Reading a modelled interface: a two-helix minibinder on an REase AHJR-like domain

Our target today is the REase AHJR-like domain-containing protein from Syntrophomonadaceae bacterium, and the sequence shown may be one domain of it.

Target sequence: MTGFVYYTILCRMIKKYQSQGYEIVTGKHPDYPDDIDHLLHSYRPDLVAHRNGSYLICDVETVETIDMNETIKHWELISNSKYSLDVALPINCYEHARSVAQKHQIQVLNWWKVLI

Against it we place a minibinder of 69 residues, two helices joined by a loop.

Starting binder sequence: QTERERRRERKRELLRYFARLIEIYLEEKDKLNGDGGEEKDDSDVDEETEAFLQKLQKELERFFEEIEQ

Computed backbone of the complex, before any changes:
């Protein structure tokens, strides 16, 4: 996976959440804080947004990462937490990622299909 | 310790510059898809813009690899 795809999606989602009135709490972006262990302990999410007492954790995936066991473990961790899970990925990955989530009974609040 | 801090700060500064270039890339890409409601009416203009974006993407991919090294 190249950093270009990852950061393109990350930057898109930051702007999208901000346009919806969210504050970006933390993320793997150089302009935002990276001390997020408070929310999920040892796991550092790609992006965390907050509005009106509600937290969204957005997981950024690429074609290379969707099938990784670590991805599924992170989805399960977030799904079993009090936080909501959003998943952002390239458009061409969506059907496959949705199938993986359904297979593992992962509840995704919003799927964000990003044009690269 | 101080050298480790210098390397980390240099990498963070390079990533900031990279993120700014990604924003420029996205602004140019949005001109293809949603500039003032005039979407994709001129295929020749779209073709030149797409070629520029592909070249910029390749340069950005190479730049990121250098940051990680």
């Amino acid at each position: 996976m190249t950093g270009f795809v990852y950061y393109t999606i990350l930057c898109r989602m930051i702007k999208k959440y901000q346009s919806q009135g969210y504050e970006i709490v933390t993320g793997k972006h150089p302009d935002y804080p990276d001390d997020i262990d408070h929310l999920l302990h040892s796991y550092r999410p790609d992006l965390v947004a907050h509005r009106n007492g509600s937290y969204l954790i957005c997981d950024v995936e690429t074609v290379e990462t969707i099938d990784m066991n670590e991805t599924i473990k992170h989805w399960e961790l977030i799904s079993n937490s009090k936080y909501s899970l959003d998943v952002a990925l390239p458009i061409n990955c969506y059907e496959h990622a949705r199938s993986v989530a359904q297979k593992h009974q992962i509840q995704v609040l919003n799927w964000w299909k990003v044009l690269i | 310790q101080t050298e480790r801090e210098r390397r980390r700060e240099r990498k963070r500064e390079l990533l900031r510059y990279f993120a700014r270039l990604i924003e420029i890339y996205l602004e140019e890409k949005d001109k293809l898809n949603g500039d003032g409601g005039e979407e994709k009416d001129d295929s020749d203009v779209d073709e030149e813009t797409e070629a520029f974006l592909q070249k910029l993407q390749k340069e950005l991919e190479r730049f990121f690899e250098e940051i990680e090294q």

Everything here, structures and binding outcomes alike, is computed from models of the two proteins together; nothing is measured.

Let us look at the site. The target offers helical residues G3, F4, Y7, T8, C11, R12 and K15, flanked by loop residues M1, H29, P30, D31, L115 and I116. So there is a greasy, partly aromatic strip, with charge at R12, K15 and D31.

The binder's first helix does most of the work. Its F18, I22 and Y25 lie against target Y7, F4 and C11, and its L26 sits against T8 and R12. Binder R16 and R20 form salt bridges with target D31, while binder D30 pairs with target R12. Binder K29 hydrogen-bonds to the backbone of I116. From the second helix, Q57, L60 and E61 touch F4, and F64 reaches G3 and Y7. Both chains have an R12, so I will always say whose I mean.

In the first round, the substitution is A19L, on helix 1. It is predicted to strengthen binding, and it becomes the current lead. The original alanine touches only target H29. Leucine keeps that contact and adds Y7 and P30. The likely reason is size: a larger nonpolar side chain covers more of this mostly greasy patch.

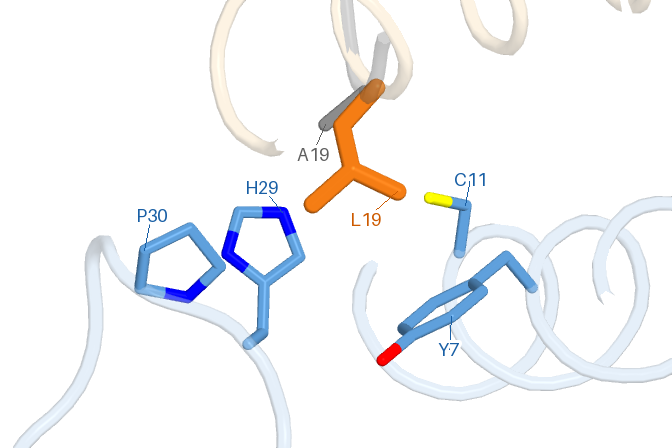
Close-up of A19L, with the old side chain in gray, the new one in orange and target residues Y7, C11, H29 and P30 in blue. Throughout, dashed lines are the polar contacts of just the one model drawn; the description keeps to bonds found in a majority of the models.

The second round makes two substitutions further along helix 1, L26I and K29Q. The pair outperforms the current lead in silico and replaces it. At 26, leucine touches target T8 and R12; isoleucine touches both and C11 as well. At 29, lysine hydrogen-bonds to the backbone of I116; glutamine keeps that bond and adds one to target R12. A plausible reading is that an uncharged polar group suits a spot beside a positively charged arginine better than lysine does. The two changes arrive together, so we cannot divide the credit.

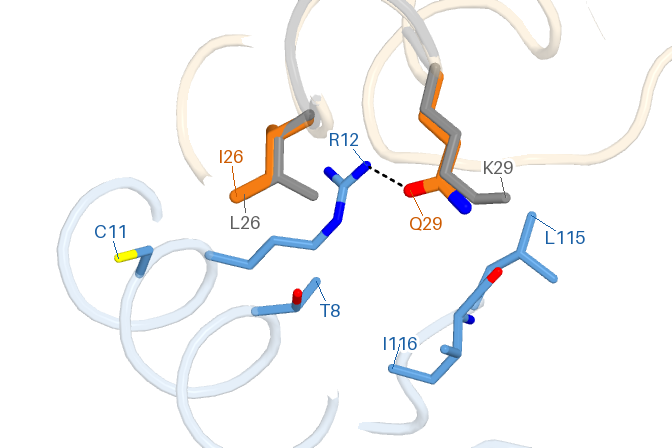
Close-up of L26I and K29Q, with target residues T8, C11, R12, L115 and I116.

Round three pairs R16F on helix 1 with Q57P on helix 2. Together they are expected to reduce affinity, and the current lead stays. In the lead, binder R16 lies against P30, hydrogen-bonds to its backbone and forms a salt bridge with D31. Phenylalanine makes only slight contact with either residue. P57 still touches F4, as glutamine does. Binder R20 picks up a salt bridge with D31, but binder R12 loses its contacts with P30. Phenylalanine has no charge to offer D31, which probably contributes, though the proline may matter too.

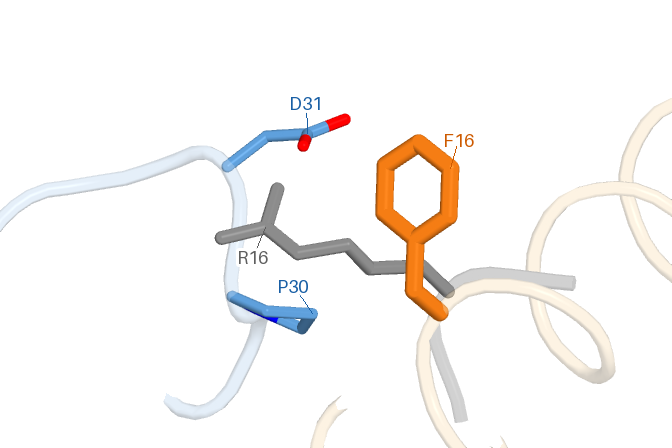
Close-up of R16F, with target residues P30 and D31.

Next come three substitutions at once: E23V and I26E on helix 1, and L60I on helix 2. This combination is predicted to weaken binding severely, so the lead is unchanged. Before the change, E23 forms a salt bridge with target K15, I26 rests on T8, C11 and R12, and L60 touches F4. Afterwards the model cannot settle the binder in a reliable position, so there are no new contacts to interpret. Valine gives up a charge that pairs with K15, and glutamate puts a charge where a nonpolar side chain was. Either could hurt, and the round does not separate them.

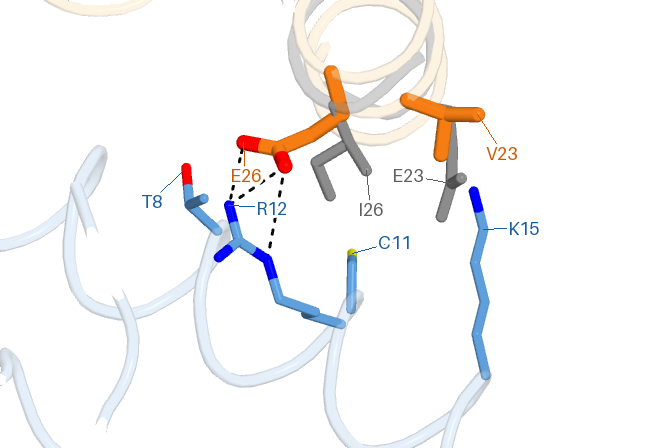
Close-up of I26E and E23V, with target residues T8, C11, R12 and K15.

Round five also changes three positions: L15M on helix 1, N33P in the loop and E61I on helix 2. The set is predicted to boost binding and becomes the current lead. Methionine at 15 keeps the contact with Y7 but gives up P30. Proline at 33 loses asparagine's contact with L115. Isoleucine at 61 keeps F4 and gains M1. Binder R12 also lets go of P30. The clearest gain is at 61, where a nonpolar side chain plausibly suits M1 and F4 better than an acid does. That remains an inference, since no substitution is tested alone.

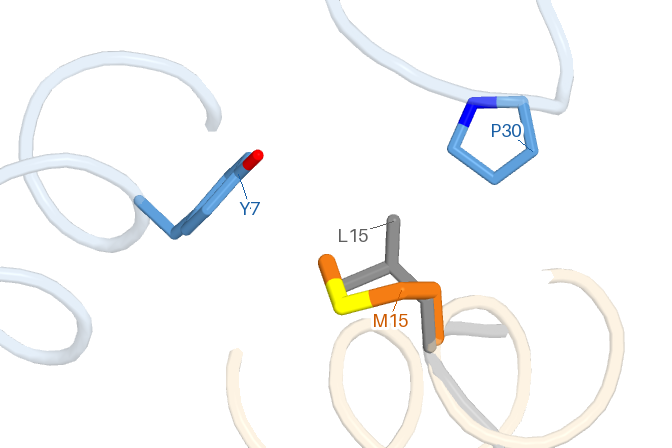
Close-up of L15M, with target residues Y7 and P30.

We now try E23N on helix 1, P33A in the loop and F63L on helix 2. Predicted binding is essentially level with the current lead, which stays. None of the three original side chains holds a steady contact with the target in this lead. Asparagine at 23 comes only marginally near C11 and K15, and the other two replacements touch nothing. With so little changing at the interface, a flat result is unsurprising.

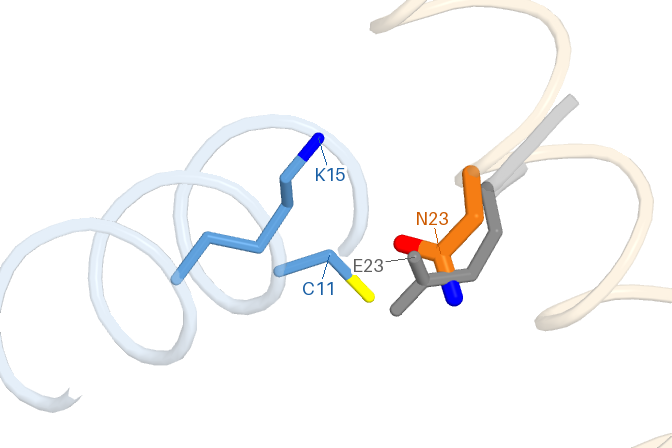
Close-up of E23N, with target residues C11 and K15.

Round seven is a single substitution, Q54E, on helix 2. In silico it neither gains nor loses, and the lead is kept. Neither glutamine nor glutamate reaches the target, so the added negative charge apparently has nothing close by to attract or repel it.

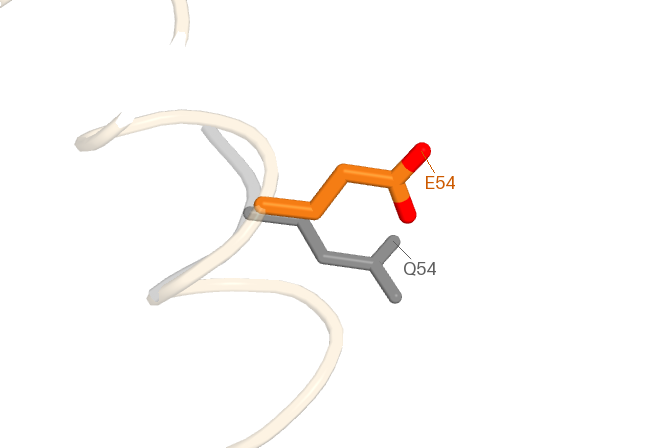
Close-up of Q54E, where no target residue is close enough to be drawn.

Round eight combines L21G and E27R on helix 1 with Q57K on helix 2. Affinity is expected to stay about where it was, so the lead does not move. L21 has no steady contact to lose, and E27 only grazes K15. Lysine at 57 still lies against F4, as glutamine does. Elsewhere, binder R12 hydrogen-bonds to the backbone of P30, M15 also reaches P30, and Y25 reaches I116. Those extra contacts bring no predicted benefit, and the contacts alone do not tell us why.

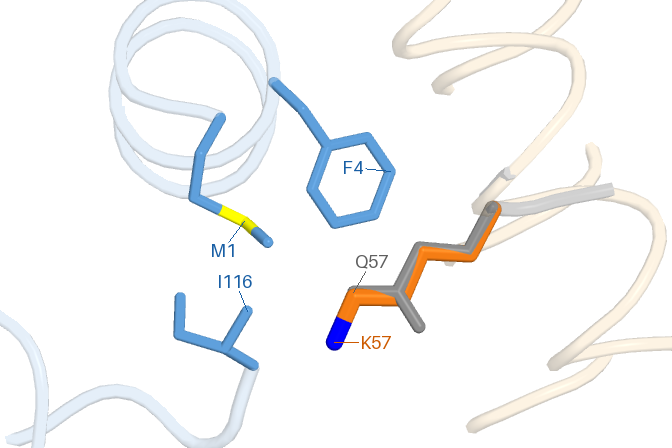
Close-up of Q57K, with target residues M1, F4 and I116.

Now F18D on helix 1, together with D35V in the loop. This pair is predicted to diminish binding drastically, and the current lead remains. F18 sits against Y7; aspartate there has no steady contact. D35 makes only a fleeting approach to L115, and valine makes none. I22 shifts from F4 to Y7, F64 gains F4, and I61 loses M1. Swapping an aromatic ring for a small charged group beside a tyrosine is the likelier cause, though the pair is tested together.

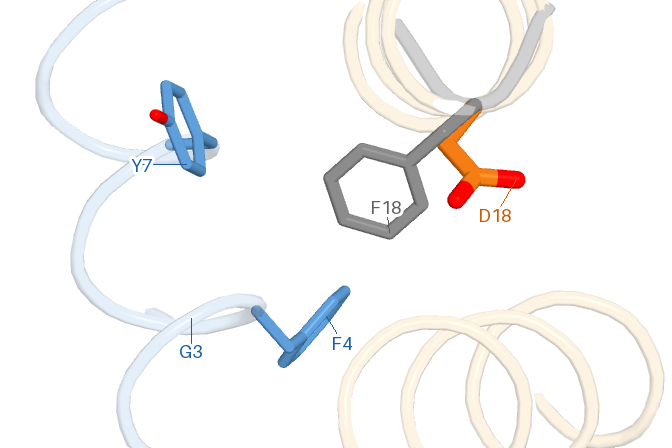
Close-up of F18D, with target residues G3, F4 and Y7.

Round ten stays on helix 1 with Y25E, I26V and E27D. The trio underperforms the lead by a wide margin in silico and is not carried forward. In the lead, Y25 lies on F4, I26 covers T8, C11 and R12, and E27 is only marginally near K15. The altered binder has no dependable placement, so its contacts cannot be read. Glutamate at 25 trades an aromatic ring beside F4 for a charge, which is a reasonable suspect, but the blame is shared among three changes.

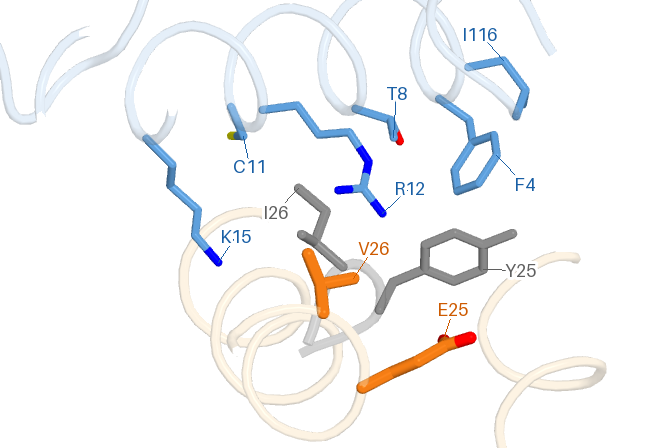
Close-up of I26V and Y25E, the variant laid onto the earlier design's pose, with target residues F4, T8, C11, R12, K15 and I116.

The next three substitutions are I22D and E23K on helix 1 and F64A on helix 2. Binding is predicted to fall sharply, and the lead holds. I22 rests on F4 and C11, and F64 on G3 and Y7, while E23 has no steady contact. Once again the modelled position is too uncertain to interpret. Aspartate and alanine both remove nonpolar bulk from the greasy strip, which probably costs a good deal, but we cannot say how much each contributes.

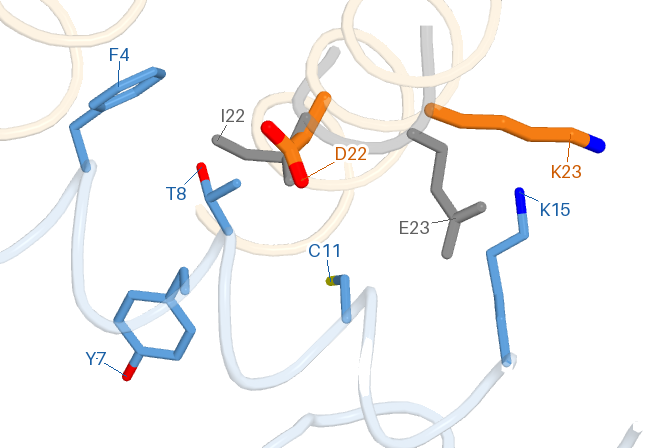
Close-up of I22D and E23K, the variant laid onto the earlier design's pose, with target residues F4, Y7, T8, C11 and K15.

Round twelve tests E3R, near the start of helix 1. Predicted binding is unchanged, and so is the lead. Glutamate makes no steady contact here and neither does arginine. Even a full reversal of charge seems to matter little this far from the target.

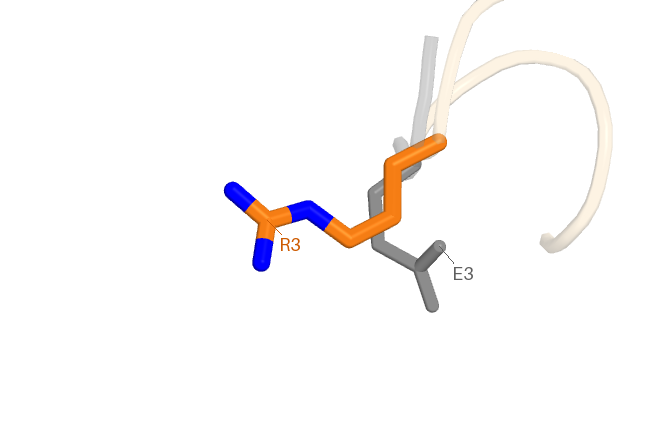
Close-up of E3R, where no target residue is close enough to be drawn.

We return to position 22 with one substitution, I22F. It is predicted to weaken binding dramatically, so the lead stays. Isoleucine touches F4 and C11; with phenylalanine, the model no longer finds a trustworthy arrangement. Because this change stands alone, the loss belongs to it. Phenylalanine is nonpolar too, so greasiness is not enough here; the larger ring may simply be too big for the space.

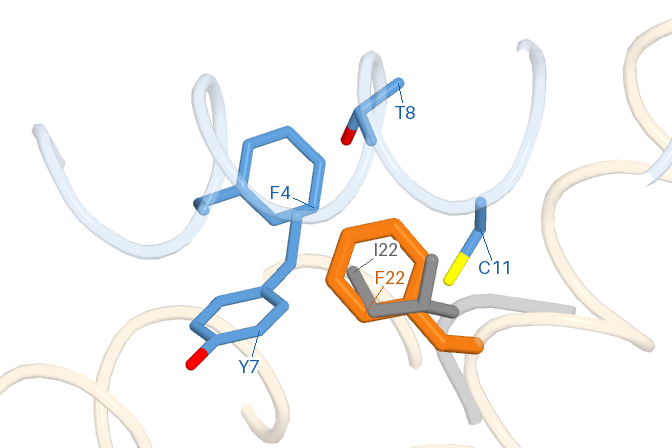
Close-up of I22F, with target residues F4, Y7, T8 and C11.

Round fourteen pairs Q57K on helix 2 with Q69A at the end of the chain. The outcome is a predicted tie, and the lead is retained. Lysine keeps glutamine's contact with F4, and position 69 touches nothing before or after. The unchanged contacts fit the unchanged prediction.

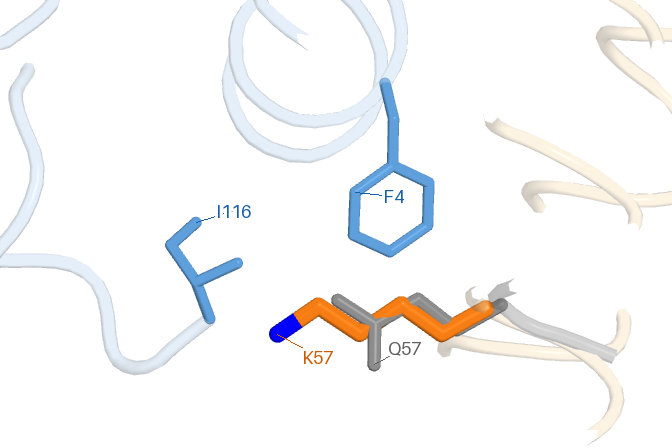
Close-up of Q57K, with target residues F4 and I116.

Then come Q1M at the start of the chain, D35I in the loop and K58R on helix 2. Together they leave expected affinity about the same, and the lead is not replaced. Isoleucine at 35 settles against L115, which aspartate only brushes. Positions 1 and 58 have no steady contact in either version. One more nonpolar contact at this edge seems to add little.

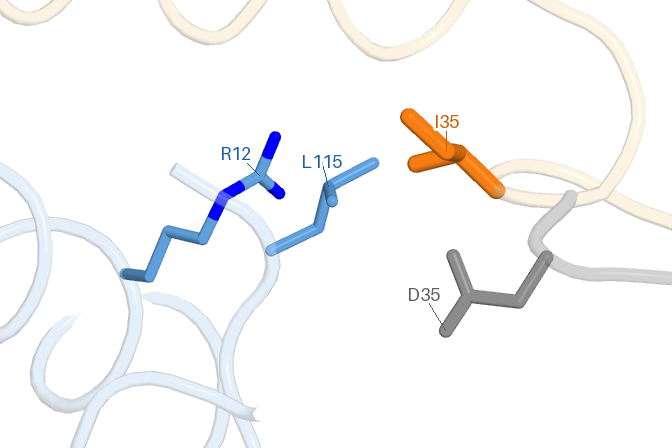
Close-up of D35I, the old binder laid onto the new pose, with target residues R12 and L115.

Round sixteen sets I26L on helix 1 beside Q57R on helix 2. In silico the result is no better and no worse, so the lead stands. Leucine keeps C11 and target R12 but drops T8. Arginine at 57 keeps F4 and adds a hydrogen bond to the backbone of I116. Binder R12 gains P30, E23 gains K15 and Y25 gains I116. Leucine and isoleucine are similar in size and greasiness, which may be why position 26 accepts either.

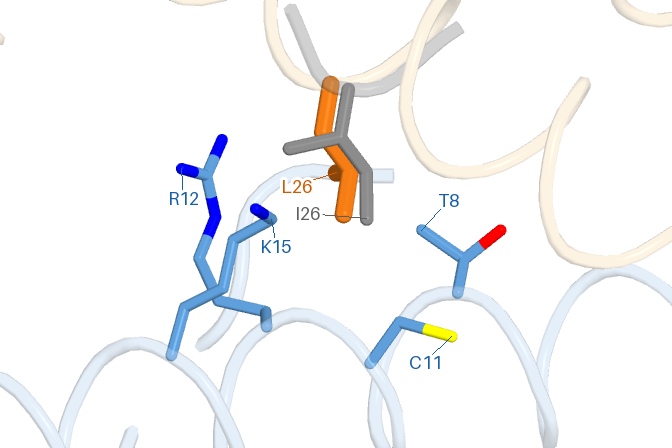
Close-up of I26L, with target residues T8, C11, R12 and K15.

Round seventeen makes three substitutions on helix 1: M15L, F18R and Y25M. They are expected to reduce affinity greatly, and the lead is untouched. Leucine at 15 keeps Y7 and regains P30, and methionine at 25 still touches F4. Arginine at 18, however, has no steady contact where phenylalanine met Y7. I22 picks up Y7 and T8, and E23 picks up C11, without rescuing the prediction. Losing the aromatic side chain at 18 is the most visible damage, though the other two changes may contribute.

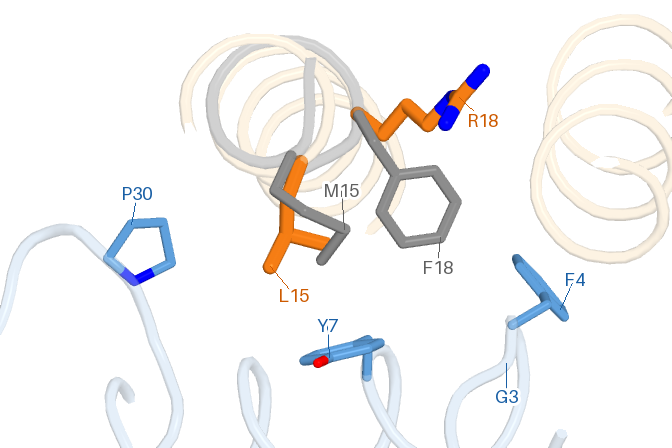
Close-up of M15L and F18R, with target residues G3, F4, Y7 and P30.

Round eighteen isolates Q57K. Predicted binding is indistinguishable from that of the lead, which stays in place. Lysine touches F4 just as glutamine does, while Y25 gains T8 and Q29 gains L115. A long polar side chain, charged or not, appears to serve equally well here.

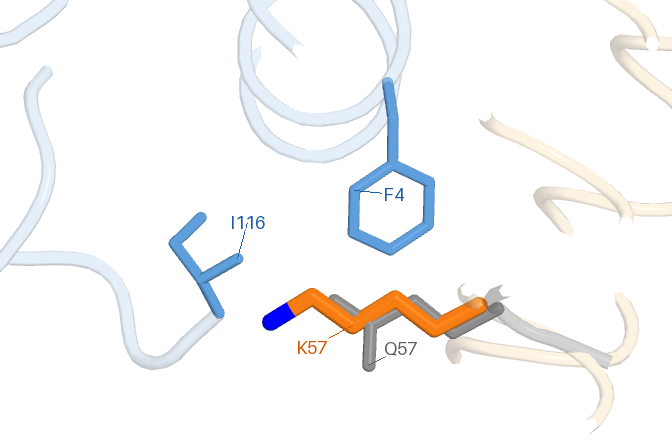
Close-up of Q57K, with target residues F4 and I116.

That is where the rounds end, and the overall best is the lead set in round five. It carries L15M, A19L, L26I, K29Q, N33P and E61I, and is predicted to bind far more strongly than the starting design.

Final binder sequence: QTERERRRERKRELMRYFLRLIEIYIEEQDKLPGDGGEEKDDSDVDEETEAFLQKLQKELIRFFEEIEQ

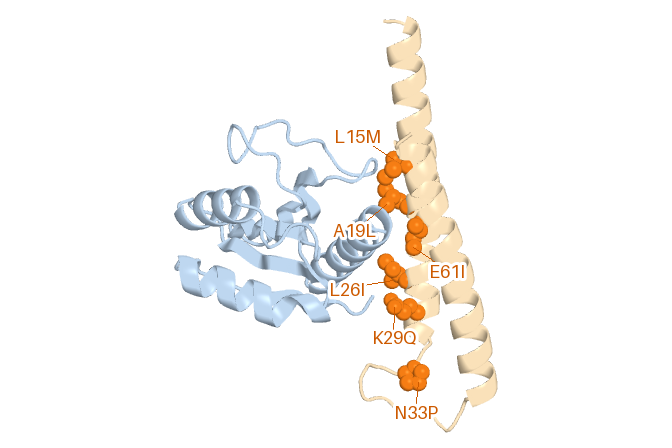
The whole final complex, with the target in pale blue, the binder in pale orange and the side chains that differ from the start as orange spheres.

So what does this target want from a binder? The predictions favor a nonpolar face on helix 1 set against F4, Y7, T8 and C11. Position 22 is the strictest: isoleucine works, and phenylalanine alone is enough to spoil the prediction. Position 18 favors phenylalanine against Y7; both charged replacements fail, though each has company. Position 19 gains from leucine over alanine. Position 26 accepts isoleucine or leucine, while glutamate and valine appear only in combinations that fail. Tyrosine at 25 is worth keeping, with the same caution.

Around that face, polar groups should match their neighbours. Arginine at 16 suits D31, aspartate at 30 pairs with target R12, and glutamine at 29 can bond to both target R12 and the backbone of I116. On helix 2, keep L60 and F64 against the greasy strip. Isoleucine at 61 looks favorable beside M1 and F4, though its benefit is never isolated. Position 57 is forgiving: glutamine, lysine and arginine all perform alike.

What the predictions advise against is placing charge in the nonpolar face, or assuming that any greasy side chain will fit at 22. They also warn against counting contacts as progress, since several rounds gain contacts with no predicted benefit. Changes that never reach the target, such as those at 3 and 54, do little either way.